# Designing an antibody Fv against a DUF465 protein

The target is a DUF465 domain-containing protein from an unclassified Methylobacterium, possibly just one domain of it. The site lies on helices that mix charged and hydrophobic side chains.

Target sequence: MTPAGGDGDADFLALHERREDLERDLAFAQQRRQFGTDPGEVEKAGQDERALLAELDAVMTLIRGAEYQRMPGARRW

Starting design: VH: EVQLVESGGGLVQPGGSLRLSCAASGFFFAVSSIHWVRQAPGKGLEWVAGINPLVGNTYYADSVKGRFTISADTSKNTAYLQMNSLRAEDTAVYYCARMQFRSINGDDYWGQGTLVTVSS VL: DIQMTQSPSSLSASVGDRVTITCRASQFSTFMEVAWYQQKPGKAPKLLIYGASNLASGVPSRFSGSGSGTDFTLTISSLQPEDFATYYCQQYYSYPWTFGQGTKVEIK

Here is the predicted structure of the unmutated complex.
């Protein structure tokens, strides 16, 4: 493959793949927290939800930065 | 192509230290979960440590807590395992792995392993 | 910590046989997450099944997984000569992640 857009295009696709995985895991953690029958399981699901939200926020920050870099006329930072 | 290459294994005396490296390529390292798994000769697999490089969260097996430290350098696409206070029972092949269990197309990638021998 | 106990420790079977390997978690969870791996001598493990029942990319359809809670099963519906290997289960629901002790499958 010619690196048209180079490693940046592959990285952008990987960021979106990770975002989708995190969103699915987050929904699963929220379901476990809301409908879990064991208090320990509910507590763990809450910890998972907080960690997943933090990682999703970090990934979304990278995605928005990459979207800005890919827009015509965008300044590189 | 995805590659994980371990290095830094060798022979070390009990109480000694060793640092393993896992050089990664072919995937976005910063958003990947990186793990060390070891296998003593003739024995089964034992998960050792994991890291999420982007956010820096680390996790350890009880058998290595306080002695081993996992870290990552996203600028070098490299994970590390610092092993201190080594014991004979730490003798094993150490694999570095990228594990993606919750994606629609679940997949894993492993290095070929590096041997650590702890012996007087 | 969650321990994973595999049964049997080893088995011998003929090409074409149906092979079943079980894995039991020491703690119950309706959300237990289990993977299965194949390992051949001198090689790194290879993922077969994730999420208890999802077939990993490139894995033959004769492999399947099932189970929930505490009891999980890997099935090979028609054993092939290339399936002689050691198989491991792993829980990844709770840190520390843990593997079962392994099941060696030998072909007669």
């Amino acid at each position: 493959m010619t690196p048209a857009g180079g490693d940046g295009d592959a990285d952008f696709l990987a960021l979106h793949e990770r975002r989708e995985d995190l969103e699915r895991d987050l929904a699963f953690a929220q379901q476990r927290r809301q409908f879990g029958t064991d208090p320990g399981e509910v507590e763990k699901a809450g910890q998972d939800e907080r960690a997943l939200l933090a990682e999703l926020d970090a990934v979304m920050t990278l995605i928005r930065g990459a979207e800005y870099q890919r827009m015509p006329g965008a300044r590189r930072w | 192509e995805v590659q994980l290459v371990e290095s830094g294994g060798g022979l070390v005396q009990p109480g000694g230290s060793l640092r393993l490296s896992c050089a990664a390529s072919g995937f976005f390292f910063a958003v990947s979960s990186i793990h060390w798994v070891r296998q003593a000769p003739g024995k089964g697999l034992e998960w050792v440590a994991g890291i999420n490089p982007l956010v820096g969260n680390t996790y350890y097996a009880d058998s290595v807590k306080g002695r081993f430290t996992i870290s990552a350098d996203t600028s070098k696409n490299t994970a590390y395992l610092q092993m201190n206070s080594l014991r004979a029972e730490d003798t094993a092949v150490y694999y570095c792995a990228r594990m993606q269990f919750r994606s629609i197309n679940g997949d894993d990638y492993w290095g070929q392993g590096t041997l650590v021998t702890v012996s007087s | 910590d969650i321990q994973m106990t595999q049964s049997p420790s080893s088995l011998s079977a003929s090409v074409g046989d149906r092979v079943t390997i079980t894995c039991r978690a020491s703690q119950f969870s309706t959300f237990m997450e289990v993977a299965w791996y194949q390992q051949k001598p001198g090689k790194a493990p290879k993922l077969l099944i994730y999420g208890a029942s999802n077939l990993a990319s490139g894995v033959p359809s004769r492999f399947s997984g099932s189970g929930s809670g505490t009891d999980f099963t890997l099935t090979i519906s028609s054993l092939q000569p290339e399936d002689f290997a050691t198989y491991y289960c792993q829980q990844y629901y709770s840190y520390p992640w843990t593997f079962g002790q392994g099941t060696k499958v030998e072909i007669k």

All structures and binding effects here are a model's plausible guesses, not measurements. Binder residues are marked HC (heavy chain) or LC (light chain), and unmarked residues are the target's. Numbering is sequential along each chain.

Each mutant is made from and compared with the best design so far, initially the starting design, whose position on the target is uncertain. Mutations carry forward only where stated.

## Mutant 1

Neither HC Phe28 in CDR-H1 nor HC Gln100 in CDR-H3 has reliable contacts. What do HC Phe28Ile and HC Gln100Glu do together?

Result: Predicted binding is unchanged. With a ring removed and a negative charge added, the binder still cannot be placed reliably.

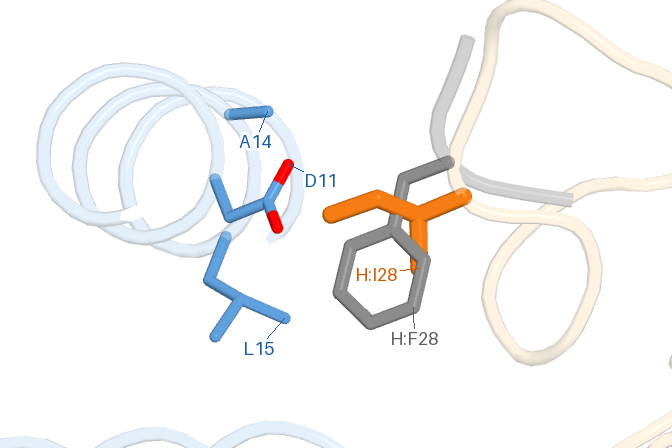
HC Phe28Ile near Asp11, Ala14 and Leu15, with the old side chain gray, the new one orange and target residues blue. Dashes in these pictures mark polar contacts in a single prediction; some don't hold up in repeat predictions, and the text doesn't count them.

## Mutant 2

HC Leu54 in CDR-H2 also lacks defined partners. Does shifting its branch point with HC Leu54Ile matter?

Result: Computed binding holds level. The isoleucine rests against Glu55, Ala58, Val59 and Leu62, a largely hydrophobic patch, yet brings no clear advantage.

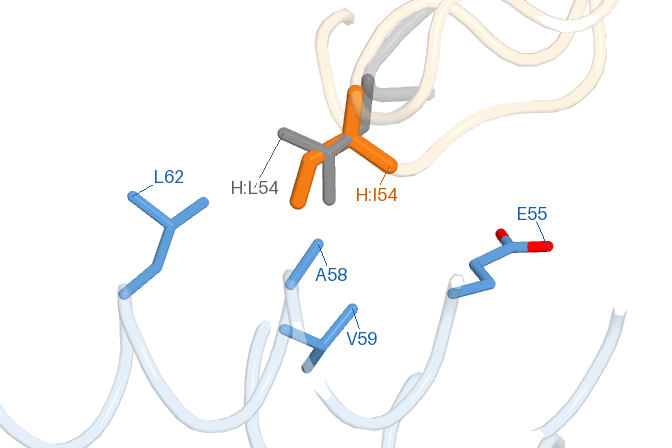
HC Leu54Ile with Glu55, Ala58, Val59 and Leu62.

## Mutant 3

LC Tyr93 in CDR-L3 has no dependable contacts at this stage. What follows from the smaller, polar side chain of LC Tyr93Asn?

Result: There is no predicted gain or loss. The asparagine only grazes the target's Phe28.

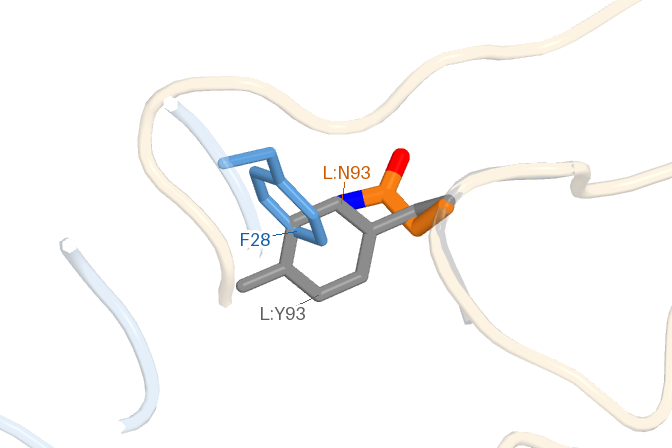
LC Tyr93Asn near target Phe28, with the old binder laid onto the new pose.

## Mutant 4

HC Ile104 in CDR-H3 has no established partner. How does HC Ile104His fare?

Result: The mutation is predicted to stabilize the complex and is kept. The histidine lies against Glu17, and its backbone hydrogen-bonds to Asp21. A polar ring plausibly suits this charged stretch better than a hydrocarbon does.

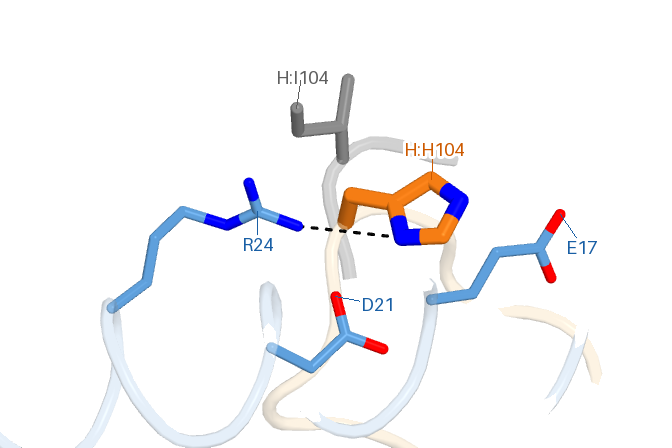
HC Ile104His with Glu17, Asp21 and Arg24.

## Mutant 5

HC Val31 in CDR-H1 touches Arg18, while HC Leu54 covers Ala58, Val59 and Leu62. What happens with HC Val31Ile plus HC Leu54Val?

Result: Predicted binding is improved, and both mutations carry forward. HC Ile31 reaches Ala14 and Leu15 as well as Arg18, while HC Val54 retains only Ala58. Extra hydrophobic packing at HC 31 may help, but neither mutation is tested alone.

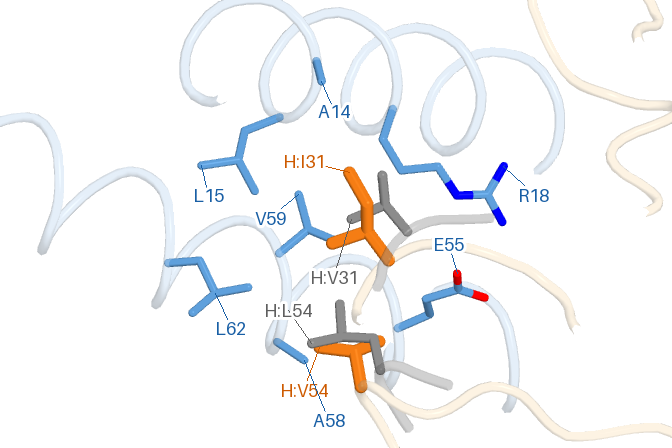
HC Val31Ile and HC Leu54Val with Ala14, Leu15, Arg18, Glu55, Ala58, Val59 and Leu62.

## Mutant 6

In CDR-H3, HC Ser103 brushes Asp21 and Arg24, and HC His104 contacts Glu17 and Asp21. What is the effect of HC Ser103Arg with HC His104Gln?

Result: Computed binding stays about the same. Neither new residue holds a stable contact, suggesting that the old contacts are dispensable in this design.

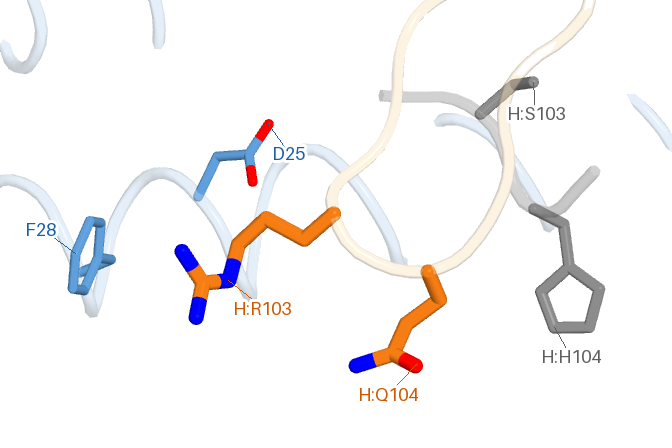
HC Ser103Arg and HC His104Gln near Asp25 and target Phe28, with the old binder laid onto the new pose.

## Mutant 7

LC Phe31 in CDR-L1 lies against the target's Phe28, Arg32 and Glu41. What does LC Phe31Arg do?

Result: Predicted binding is essentially unchanged. The arginine finds no lasting partner, and the contacts do not explain why losing the ring costs so little.

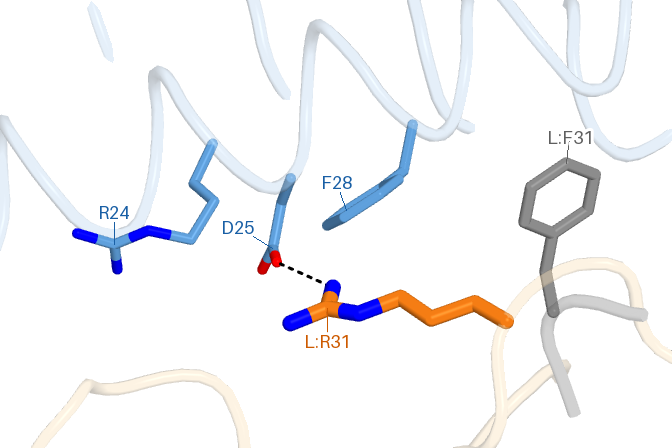
LC Phe31Arg near Arg24, Asp25 and target Phe28, with the old binder laid onto the new pose.

## Mutant 8

HC Val55 in CDR-H2 rests on Glu55. Does the added carbon of HC Val55Ile make a difference?

Result: Computed binding hardly moves. Isoleucine touches the same glutamate and gains no new partner.

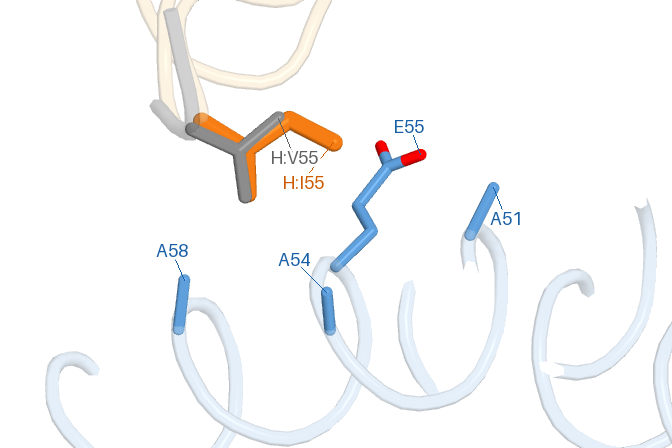
HC Val55Ile with Ala51, Ala54, Glu55 and Ala58.

## Mutant 9

HC Ser103 makes only glancing contact with Asp21 and Arg24. What does HC Ser103Arg do alone?

Result: No predicted gain or loss emerges. The binder shifts, and the arginine meets the target's Phe28. HC Arg102 trades Asp25 for Asp21, and HC His104 picks up Arg24, apparently an even exchange.

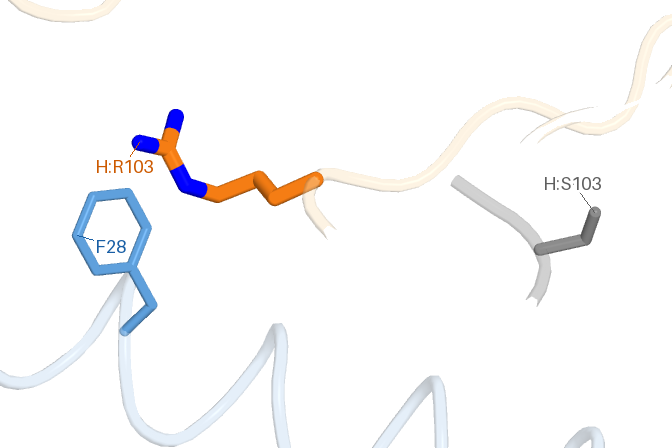
HC Ser103Arg with target Phe28, the old binder laid onto the new pose.

## Mutant 10

HC Ile31 sits against Ala14, Leu15 and Arg18. How does the acidic side chain of HC Ile31Asp fare there?

Result: It is predicted to destabilize the complex severely, and the binder can no longer be placed reliably. Although Arg18 is nearby, a carboxylate probably pays heavily for shedding water against alanine and leucine.

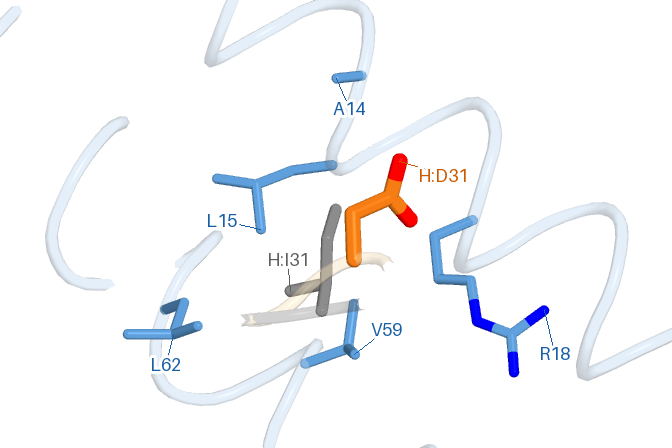
HC Ile31Asp near Ala14, Leu15, Arg18, Val59 and Leu62, with the mutant laid onto the earlier pose.

## Mutant 11

LC Tyr93 now hydrogen-bonds to Glu41, lies against Lys44 and bonds to that lysine through the backbone. What follows from LC Tyr93Lys?

Result: Predicted binding is reduced. The lysine keeps the backbone bond and forms a salt bridge with Glu41, while HC His104 gains contact with Arg24. However, the new charge sits close to Arg32, and the packing on Lys44 is gone. These costs likely outweigh the salt bridge.

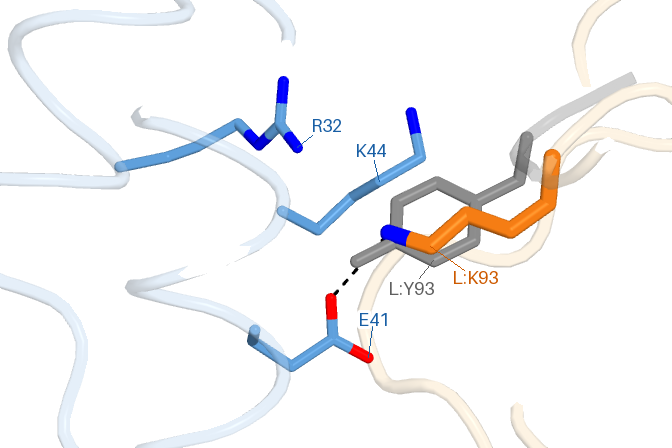
LC Tyr93Lys with Arg32, Glu41 and Lys44.

## Mutant 12

HC Arg102 in CDR-H3 rests on Asp25 and makes a backbone hydrogen bond to Arg24. What happens with the much smaller HC Arg102Ser?

Result: Computed binding goes up, making this the best design so far. The serine touches Asp21, HC Ser103 gains side-chain and backbone hydrogen bonds to Asp25, and HC His104 settles against Arg24. Removing a long, positive side chain seems to let its neighbors seat better.

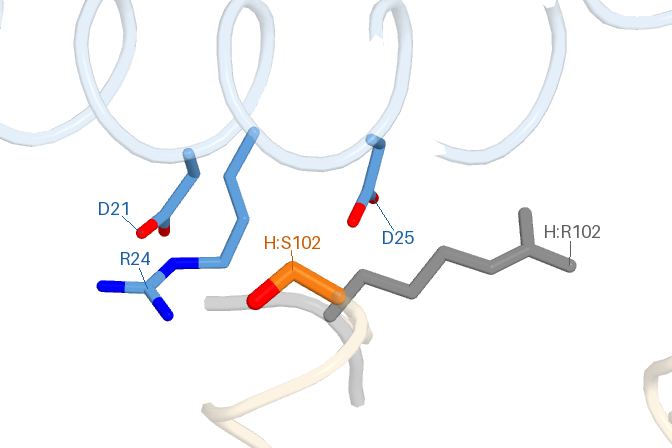
HC Arg102Ser with Asp21, Arg24 and Asp25.

## Mutant 13

HC Ser103 now holds Asp25 through both side chain and backbone. What is the effect of HC Ser103Trp?

Result: Predicted binding is unchanged. Tryptophan keeps the backbone bond and lies against the target's Phe28, which may offset the lost hydroxyl bond.

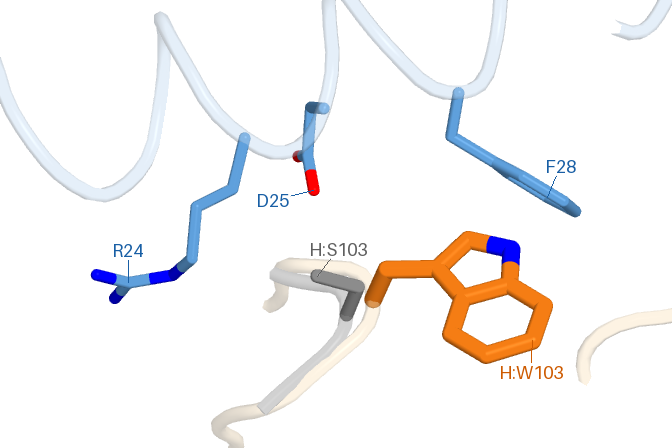
HC Ser103Trp with Arg24, Asp25 and target Phe28.

## Mutant 14

HC Ile31 touches Ala14 and Leu15, and LC Tyr93 engages Glu41 and Lys44. What do HC Ile31Leu and LC Tyr93Pro do together?

Result: The predicted loss is large, and no reliable binding position remains. Proline restricts the backbone and lacks an amide hydrogen, so it could disrupt CDR-L3. Leucine might also fit poorly, and the two effects cannot be separated.

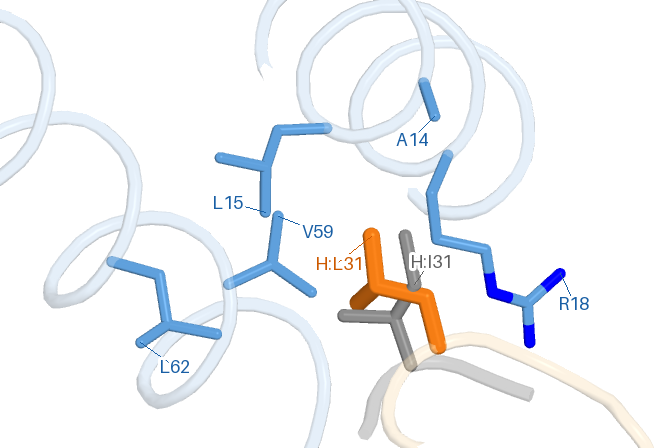
HC Ile31Leu with Ala14, Leu15, Arg18, Val59 and Leu62.

## Mutant 15

HC Ser102 touches Asp21. How does a positive charge fare there in HC Ser102Lys?

Result: Computed binding goes down. The lysine merely skims Asp21 and Asp25, and HC Asn105 loses its hydrogen bond to Asp21. Like the earlier arginine, a long cation seems to hinder the loop's fit despite the nearby acids.

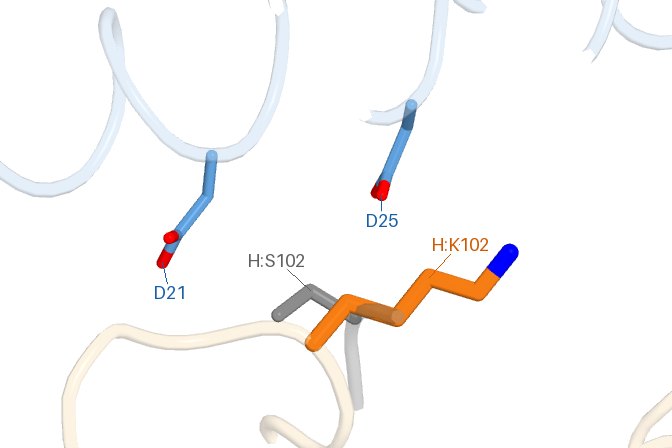
HC Ser102Lys with Asp21 and Asp25.

## Mutant 16

HC Asn52 in CDR-H2 just brushes Glu55. Does HC Asn52His change anything?

Result: Predicted binding stays level. The histidine's contact with Glu55 is equally faint, suggesting a peripheral position.

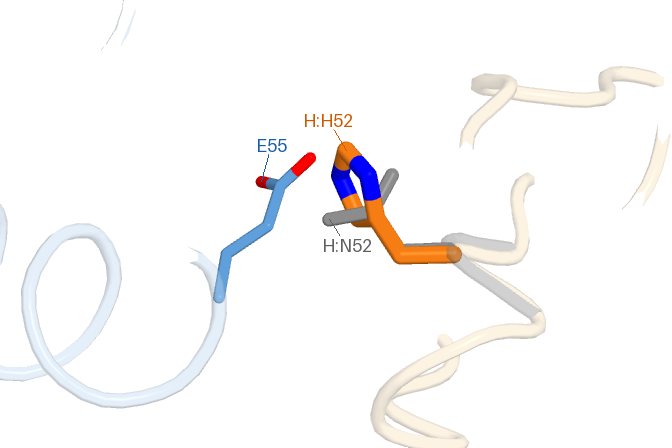
HC Asn52His with Glu55.

## Mutant 17

LC Tyr93 bonds to Glu41 and Lys44 and rests on the latter. What does the neutral amide of LC Tyr93Gln do?

Result: Computed binding is about the same. Glutamine preserves the packing and backbone bond at Lys44. Both it and LC Ser29 lack the former bonds to Glu41, but LC Thr30 gains a backbone bond there and HC Val54 reaches Leu62. The ring thus appears replaceable.

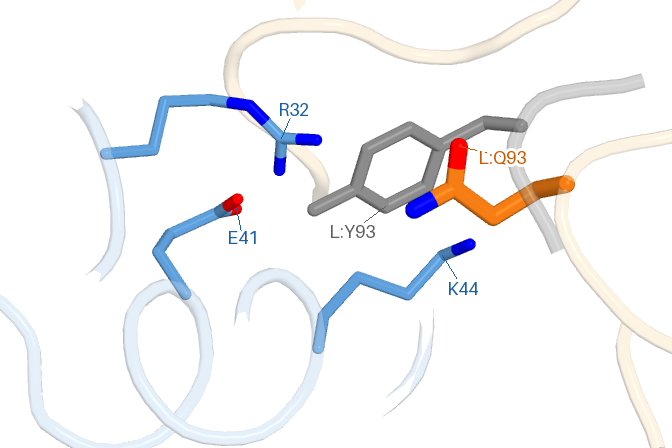
LC Tyr93Gln with Arg32, Glu41 and Lys44.

## Mutant 18

HC Val54 touches Ala58, and LC Tyr93 spans Glu41 and Lys44. What follows from HC Val54Arg with LC Tyr93Leu?

Result: Predicted binding is sharply reduced. The binder shifts, leaving the arginine on Leu62 and the leucine on the target's Phe28, without its predecessor's hydrogen bonds. A charge on the hydrophobic patch, the lost polar contacts, or both could be responsible.

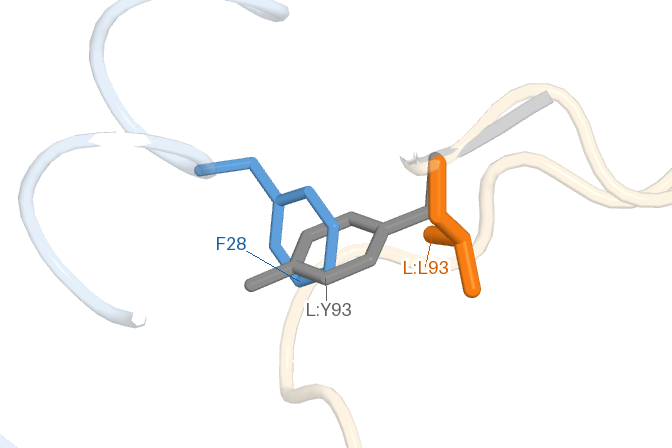
LC Tyr93Leu with target Phe28, the old binder laid onto the new pose.

## The best design and what the target wants

Mutant 12 is the best overall, carrying HC Val31Ile, HC Leu54Val, HC Arg102Ser and HC Ile104His. Its predicted binding is far better than the start's, and its interface is modelled with confidence.

Final design: VH: EVQLVESGGGLVQPGGSLRLSCAASGFFFAISSIHWVRQAPGKGLEWVAGINPVVGNTYYADSVKGRFTISADTSKNTAYLQMNSLRAEDTAVYYCARMQFSSHNGDDYWGQGTLVTVSS VL: DIQMTQSPSSLSASVGDRVTITCRASQFSTFMEVAWYQQKPGKAPKLLIYGASNLASGVPSRFSGSGSGTDFTLTISSLQPEDFATYYCQQYYSYPWTFGQGTKVEIK

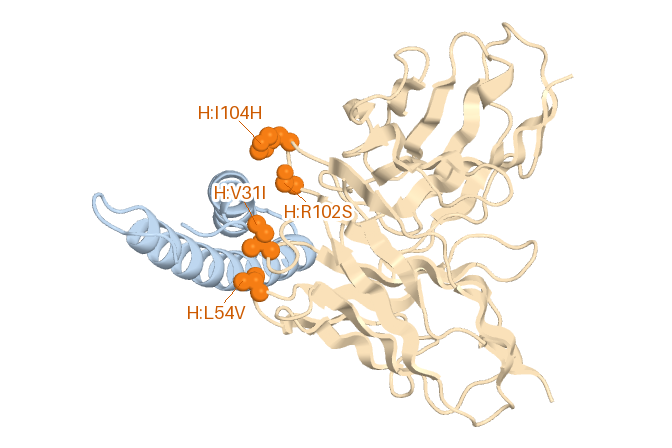
The final complex, with the target pale blue, the binder pale orange and side chains that differ from the start as orange spheres.

The predictions favor hydrophobic side chains in CDR-H1 and CDR-H2. HC Phe28 covers Asp11, Ala14 and Leu15, with HC Ile31 joining it on the latter two. HC Val54 rests on Ala58, and HC Val55, where isoleucine also serves, on Ala54 and Glu55.

In CDR-H3 they favor polar residues with little or no charge. A small HC Ser102 sits at Asp21, while hydrogen bonds join HC Ser103 to Asp25, HC His104 to Arg24 and HC Asn105 to Asp21. HC 103 also tolerates bulk.

On the light chain, the predictions favor a neutral, polar residue at LC 93 that can lie against Lys44, such as tyrosine or glutamine. LC Ser94 also touches Lys44, and LC Ser29 bonds to Glu41. LC Phe31 covers the target's Phe28 and Arg32, though it appears replaceable.

The predictions argue against aspartate at HC 31, long cations at HC 102 and lysine at LC 93, even though each has an opposite charge nearby. HC Leu31 with LC Pro93, and HC Arg54 with LC Leu93, are disfavored as pairs, with the individual contributions unknown.